Scientist: The target is an archaeal KaiC domain-containing protein, or possibly one domain of it: MGDSSGNPNASSRTPTGIPGLDKLLTGGLPKNRTILLSGGPGTGKTILSSQYLVNGILDYEETGVYVSLDENKQHVFEEMLDFGWDFQDLENNKKLIFLEASPIRYLPAEIKVGKLTVGRKEFSMATLIEMIKTSVREIGAKRIVVDPVTTLVFQYEGVAAQRNALVELMEALADTGATCLITTELRRPGFERSLDYEEYLAHGVILLQQLQVGKSLLRVIQVEKMRKTPLDNQPRPYRITDTGIEVFPRESVL

The starting minibinder is: SDFDDFDLTPEQIAVLEAFAEAVEGKEFTEEEEEKLEFALYFFAQNAEHYSDESVVDIAKKLLQ

Modelled complex:
Amino acid sequence: MGDSSGNPNASSRTPTGIPGLDKLLTGGLPKNRTILLSGGPGTGKTILSSQYLVNGILDYEETGVYVSLDENKQHVFEEMLDFGWDFQDLENNKKLIFLEASPIRYLPAEIKVGKLTVGRKEFSMATLIEMIKTSVREIGAKRIVVDPVTTLVFQYEGVAAQRNALVELMEALADTGATCLITTELRRPGFERSLDYEEYLAHGVILLQQLQVGKSLLRVIQVEKMRKTPLDNQPRPYRITDTGIEVFPRESVL
Amino acid sequence: SDFDDFDLTPEQIAVLEAFAEAVEGKEFTEEEEEKLEFALYFFAQNAEHYSDESVVDIAKKLLQ
């Protein structure tokens, strides 16, 4: 029980438990909000998102839902074992639900249920949302990850349809009451973002960058925006180690 | 079961059969078919997370 006894729990923070990161976030993510985690390939978005859920389960007794729009369960679980995170065990103990929602996964073609075809799958946001809400209710999830929303965007033609799809998803995530991360591959170092409206819609934006300086690889995290949060907006170095992401909140990238 | 030829797990067969019962004899708009076909895929892909009751409940909500 913190010192916020004069306020409802809505002003509480959800700690990420990621070393050094909560210092940049004034104690953690704003509770019951959706935060965008943006970065290019190899910046560690999946690692950070997984670490967020694992820490929630192990250190904060908060169950989680992971929605994968890109990779299958086996690949993610094998990768996370390299960090000592046994997602299979967490799922077996009902601390985690991992949903495979990739539109490109193969199932046996031509299976039919009445006039409906199991093997054919046109993407449905309404169905995805209902599956997420059902999973949240089943385990009482306090944390959700959707990784990556870039795959979801590619299901829609045109900026207006893509924006509407993201609004619908983000409203549904807000309705769950969980503290959510959604990831995107909108940006490469030194280039413009391709989908600025996710930034507009999210309560906050965390940016991961990977910059080549000579022969050295520099990893930089920046909290670009976080509503209702006094922020350290400076870019800070981070590392990916065999125990996950570690942020150095007192170091300058210069 | 009609699904025995498809190398499916018992959990996958159970959710497909529960869904088949829930929609038997019903007709759907094109929008409803899209929602339901993705739901079928999702149930089969994530079958260990669904009971017969949850399959029926989700199907009903998607038709609202």

Colleague: All structures and binding effects here are computed predictions, not measurements.

Scientist: In the binder, F28 rests on the target's L116, and E34 lies against the target's like-charged E122. Is F28A+E34Y predicted to bind more tightly than the starting design?

Colleague: No, less tightly. A28 loses L116, and Y34 only grazes the target's K121 and E122. Losing the ring's hydrophobic contact may outweigh any relief of repulsion.

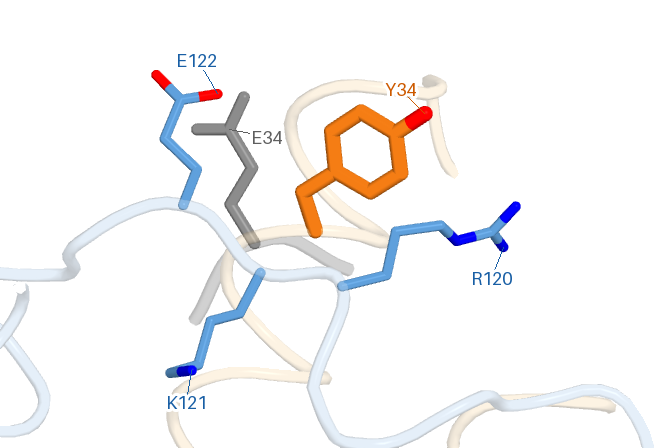
E34Y beside the target's R120, K121 and E122, with old side chains gray, new ones orange and target residues blue. Throughout, dashed lines are the polar contacts of just the one model drawn; some don't hold up in repeat predictions, and the text doesn't count them.

Scientist: The binder's F6 touches the target's P108 and I111. Its E37 touches L116, hydrogen-bonds to the T117 backbone and forms a salt bridge with R120. Would F6Q+E37G change predicted binding?

Colleague: Yes, it weakens. Q6 only brushes the target's I111, and G37 its K121. Lost packing and a lost hydrogen bond could both contribute, and glycine may destabilize the binder's second helix. The starting design remains the current lead.

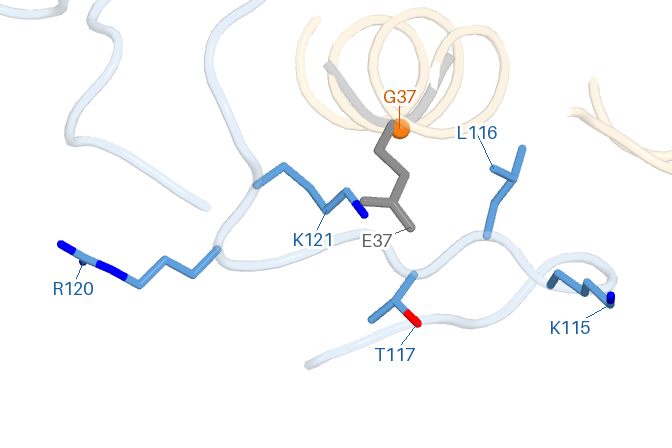
E37G with the target's K115, L116, T117, R120 and K121.

Scientist: The binder's F19 sits on the target's V113 and L116, and E33 also meets L116. Is F19W+E33D a tighter or looser binder in the predictions?

Colleague: Far looser, with no reliable binding position, so contacts cannot explain it. Tryptophan may be too bulky here, and aspartate suits helices poorly.

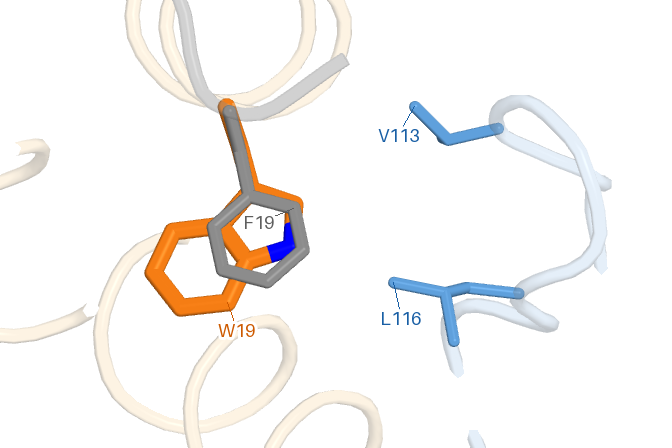
F19W with the target's V113 and L116.

Scientist: The binder's A39 just reaches the target's T127 and M131. Its N46 lies against L99 and E100, hydrogen-bonding to the E100 backbone. How does predicted affinity change with A39Q+N46Y?

Colleague: It falls sharply, and the binder's placement becomes uncertain. Both side chains grow, so crowding is plausible, and tyrosine probably cannot reproduce asparagine's bond to that strand.

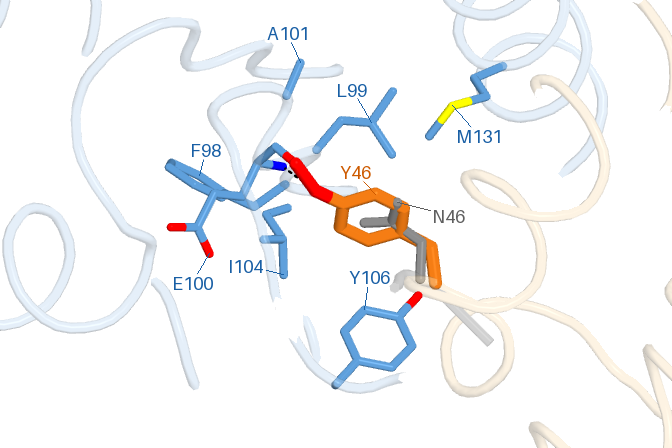
N46Y with the target's strand residues F98, L99 and E100 and their neighbours.

Scientist: The binder's L16 skims the target's I111, V113 and V118, and E27 skims K115. Its K35 touches A126 and bonds through its backbone to T127. What happens to binding with L16M+E27A+K35E?

Colleague: It is predicted to go down. The modelled complex is too uncertain to show which substitution is responsible.

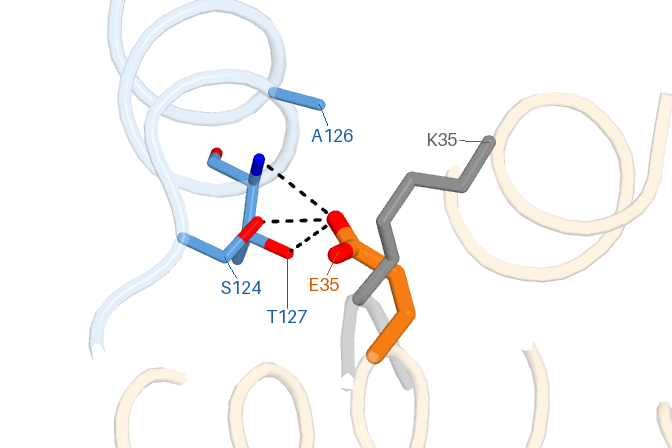
K35E with the target's S124, A126 and T127.

Scientist: Is the binder improved by E34N+E37Q? E34 is by the target's E122, and E37 contacts L116, T117 and R120.

Colleague: Apparently not; predicted binding hardly changes. N34 hydrogen-bonds to the target's E122 backbone. Q37 keeps L116 and the T117 bond but gives up the salt bridge. That bridge may be dispensable, or N34 may compensate. The current lead stays.

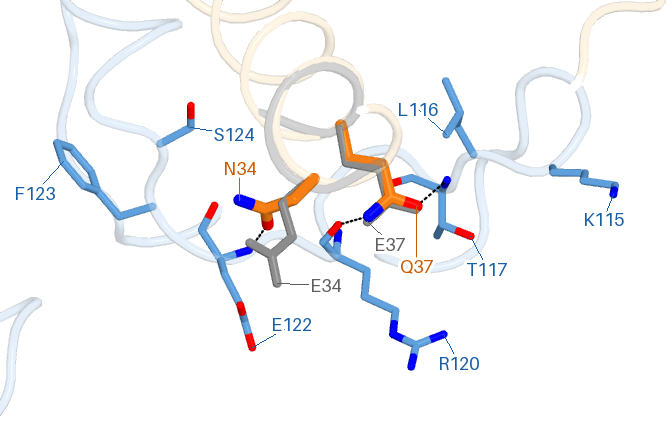
E34N and E37Q with target residues including T117, R120 and E122.

Scientist: The binder's Q45 hydrogen-bonds to the target's E100, and Y50 rests on M131. Does Q45K+Y50F bind more tightly than the current lead?

Colleague: Yes, it is predicted to, and it becomes the current lead. K45 trades the hydrogen bond for contact with the target's L107, F50 keeps M131, and the binder's F6 reaches A109. Lysine's long aliphatic stem and a ring without a hydroxyl may both suit these nonpolar neighbours.

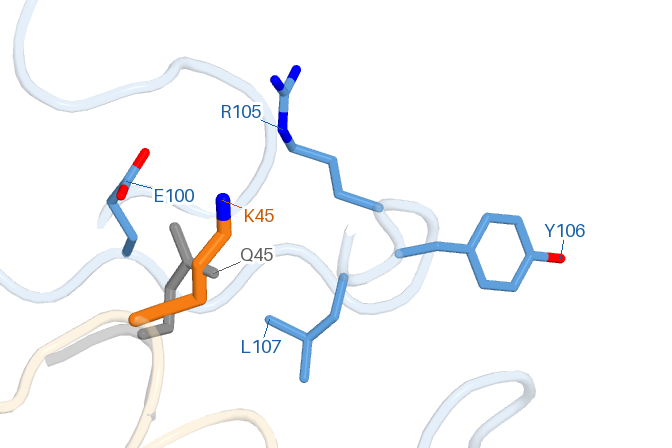
Q45K with the target's E100, R105, Y106 and L107.

Scientist: The binder's V23 grazes the target's V113, K35 meets A126 and T127, and F42 lies among L99, A101, L128 and M131. Would V23I+K35D+F42L alter predicted binding?

Colleague: Yes, it strengthens, and all three are carried forward. I23 reaches the target's L116. D35 adds a hydrogen bond to S124 while keeping the backbone bond to T127. L42 retains only A101 and M131, but the binder's F50 gains L99 and T134. A better overall fit seems likely, though no substitution can be singled out.

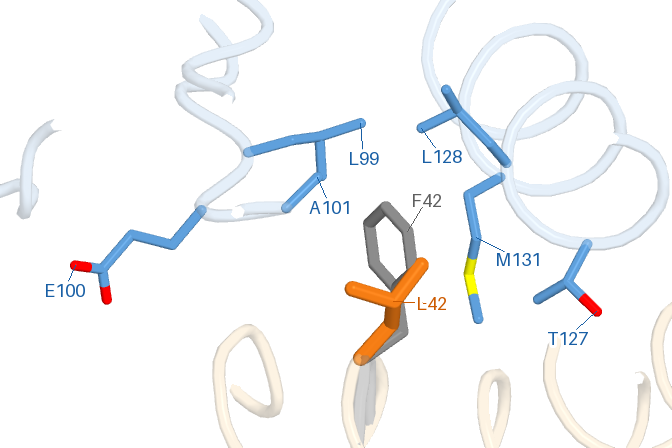
F42L with target residues including L99, A101, L128 and M131.

Scientist: The binder's D2 has no lasting target contact, and A39 lightly touches the target's T127 and M131. Relative to the current lead, is D2W+A39V tighter or looser?

Colleague: Much looser, in the predictions. W2 finds no partner, V39 presses on T127, and the binder shifts, with I23 and F28 losing the target's L116. Since the glutamine mutant at 39 also fared badly, there may be room only for a small side chain.

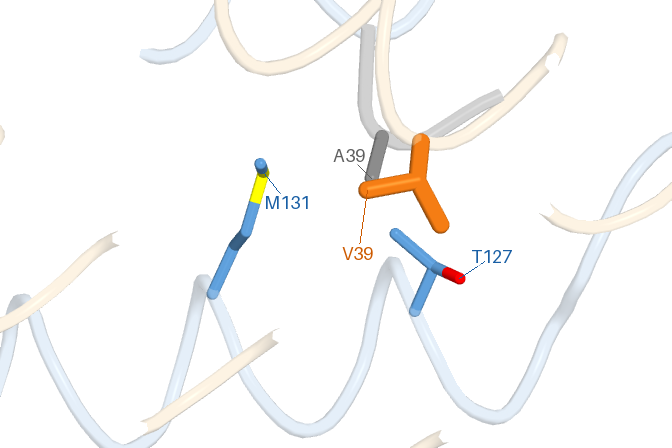
A39V with the target's T127 and M131.

Scientist: The binder's L40 contacts the target's V113, L116 and V118. Its E48 forms a salt bridge with K73 but sits near the acidic E91. Describe the change in predicted affinity with L40G+E48Q.

Colleague: It rises, making this the current lead. G40 barely reaches the target's V118, Q48 only skims K73 and E91, and the binder's F19 regains contact with V113. The contacts do not readily explain the gain. Perhaps less repulsion from E91 helps, or removing leucine lets its neighbours settle.

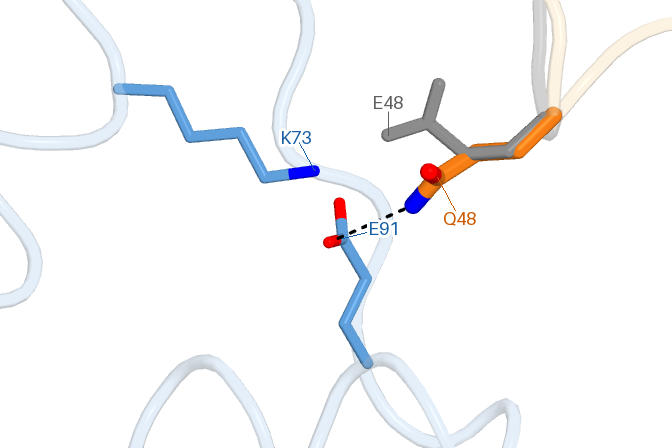
E48Q with the target's K73 and E91.

Scientist: The binder's A44 touches the target's L107, and Q48 is just within reach of K73 and E91. What happens to binding with A44M+Q48N?

Colleague: It is expected to stay about the same, so neither is kept. M44 adds the target's I111, but the binder's L8 loses it, which may amount to an even exchange. N48 remains peripheral.

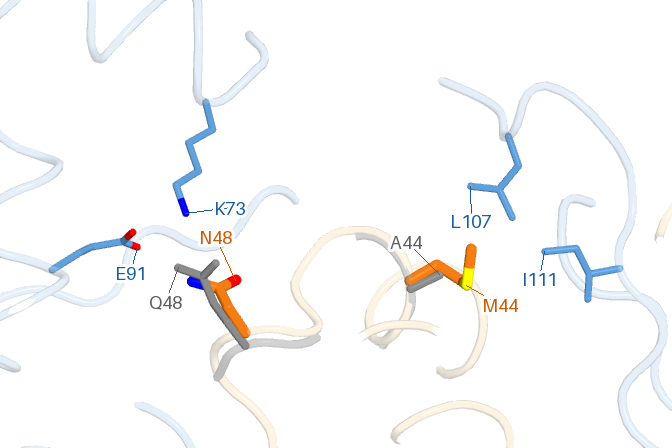
A44M and Q48N with the target's K73, E91, L107 and I111.

Scientist: The binder's I23 now touches the target's V113 and L116, and N46 still bonds to the E100 backbone. Does I23V+N46L improve the binder?

Colleague: It appears not; predicted binding worsens greatly, with no dependable placement. Valine was tolerated at 23 in earlier designs, so suspicion falls on L46, which is about asparagine's size but has no side-chain hydrogen bonding.

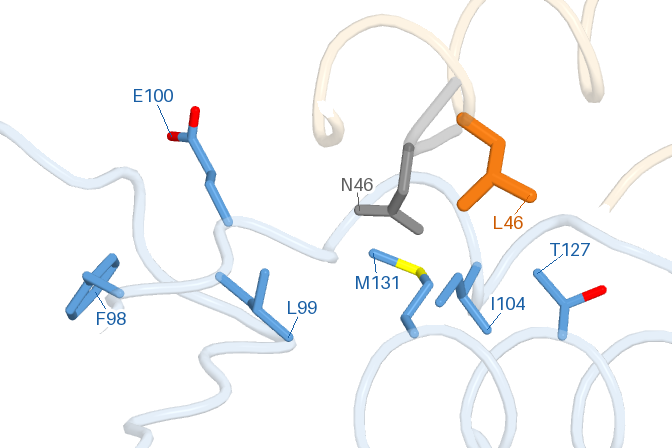
N46L with target residues including F98, L99 and E100.

Scientist: The binder's E33 now only brushes the target's K115 and L116, while N46 holds L99 and E100. Is E33V+N46M predicted to bind more tightly?

Colleague: No, far less tightly. V33 meets the target's L116 and M46 keeps L99, but the E100 backbone bond is gone. Every mutant replacing N46 has lost heavily, which suggests this bond matters, although each carried another substitution.

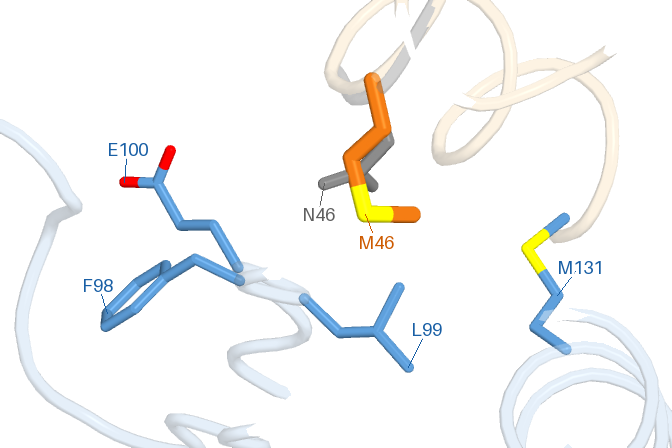
N46M with the target's F98, L99, E100 and M131.

Scientist: The binder's F3 lies on the target's I111 and V113, and Q48 grazes K73 and E91. Would F3M+Q48R bind any differently from the current lead?

Colleague: No, essentially no differently in the predictions, and the current lead stands. M3 only skims the target's I111 and K112, and R48 brings a positive charge near K73. Both positions seem fairly tolerant.

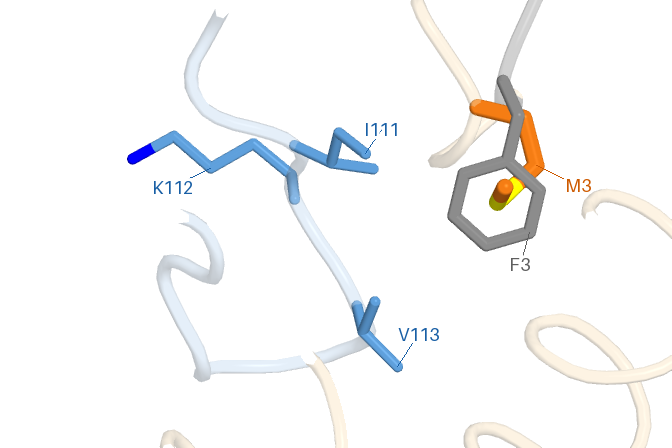
F3M with the target's I111, K112 and V113.

Scientist: The binder's E34 is near the target's E122, and D35 hydrogen-bonds to S124 and, by its backbone, to T127. Is E34A+D35L tighter or looser?

Colleague: The prediction is far looser. A34 has no stable contact, L35 makes neither bond, and the binder's F28 loses the target's L116. Leucine probably suits this polar spot poorly, though A34 may share the blame.

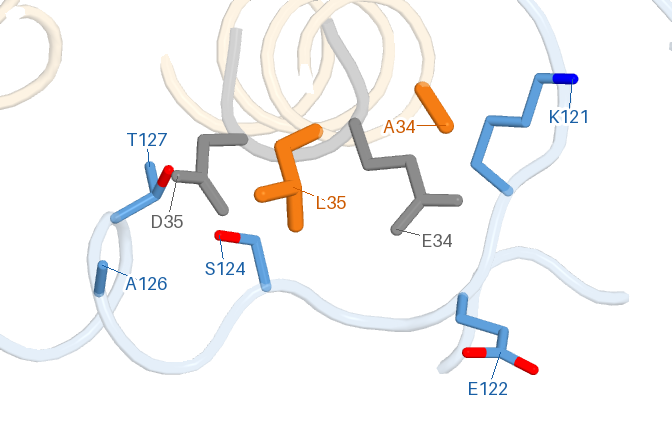
E34A and D35L with target residues including E122, S124 and T127.

Scientist: The binder's D35 has those bonds to the target's S124 and T127, and L42 sits against A101 and M131. What is the change in predicted affinity with D35N+L42W?

Colleague: It drops steeply. N35 keeps both bonds, and W42 adds the target's F123, T127 and L128, while the binder's I58 loses M131. The large ring may disturb neighbouring packing despite touching more, but losing the charge at 35 could also matter.

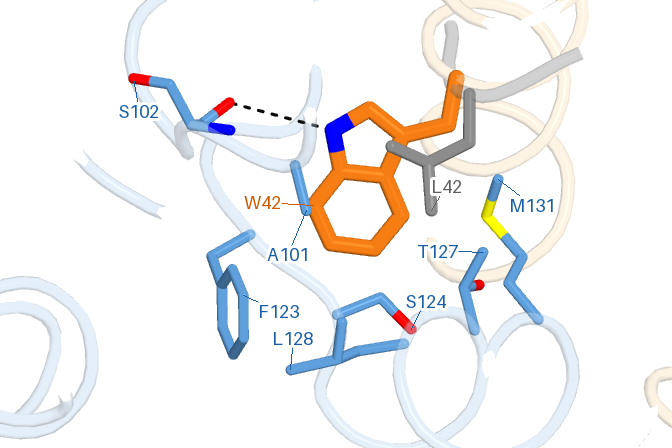
L42W with target residues including A101, F123, T127, L128 and M131.

Scientist: The binder's L16 rests on the target's I111, and F19 on V113 and L116. What happens to binding with L16Q+F19Y?

Colleague: It likely goes down a long way. Neither new residue holds a target contact, and the binder shifts, with F3 losing the target's V113 and F6 losing A109 and I111. Added polar groups probably disrupt this hydrophobic cluster.

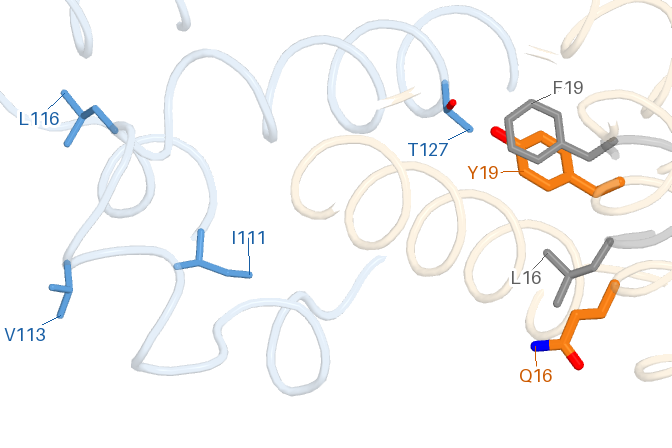
L16Q and F19Y with the target's I111, V113, L116 and T127.

Scientist: Which design is best overall?

Colleague: The current lead, carrying V23I+K35D+L40G+F42L+Q45K+E48Q+Y50F. It has a confidently modelled interface and is predicted to bind far better than the starting design: SDFDDFDLTPEQIAVLEAFAEAIEGKEFTEEEEEDLEFAGYLFAKNAQHFSDESVVDIAKKLLQ

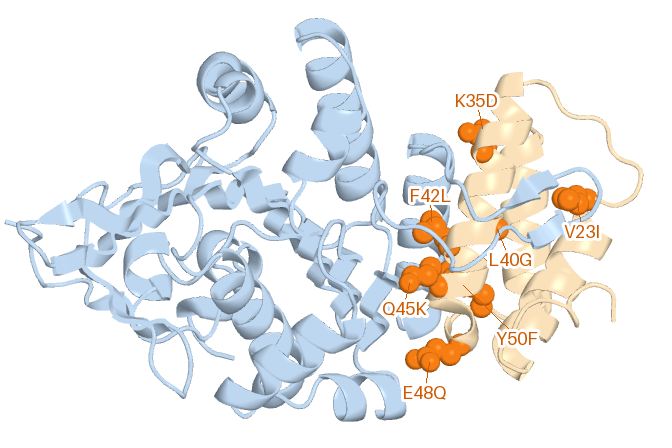
The final complex, with the target pale blue, the binder pale orange and side chains that differ from the start as orange spheres.

Scientist: What does this target want from a binder?

Colleague: The predictions favor hydrophobic cover on two patches, though substitutions came in groups, so individual roles are inferred. The target's I111, V113 and L116 take the binder's F6, L16, F19, I23 and F28. The surface around the target's M131 takes the binder's L42, F43, F50 and I58. Between them, the binder's F38 and Y41 lie against the target's loops.

They also favor well-placed hydrogen bonds: the binder's N46 to the target's E100 backbone, D35 to S124 and T127, and glutamate or glutamine at 37 to the T117 backbone. The best design has small side chains at 39 and 40, lysine at 45 and a neutral residue at 48, while 3, 44 and 48 tolerate some variation.

They argue against replacing the binder's N46, enlarging A39, putting leucine at 35 or tryptophan at 19 or 42, and adding polar groups at 16 and 19.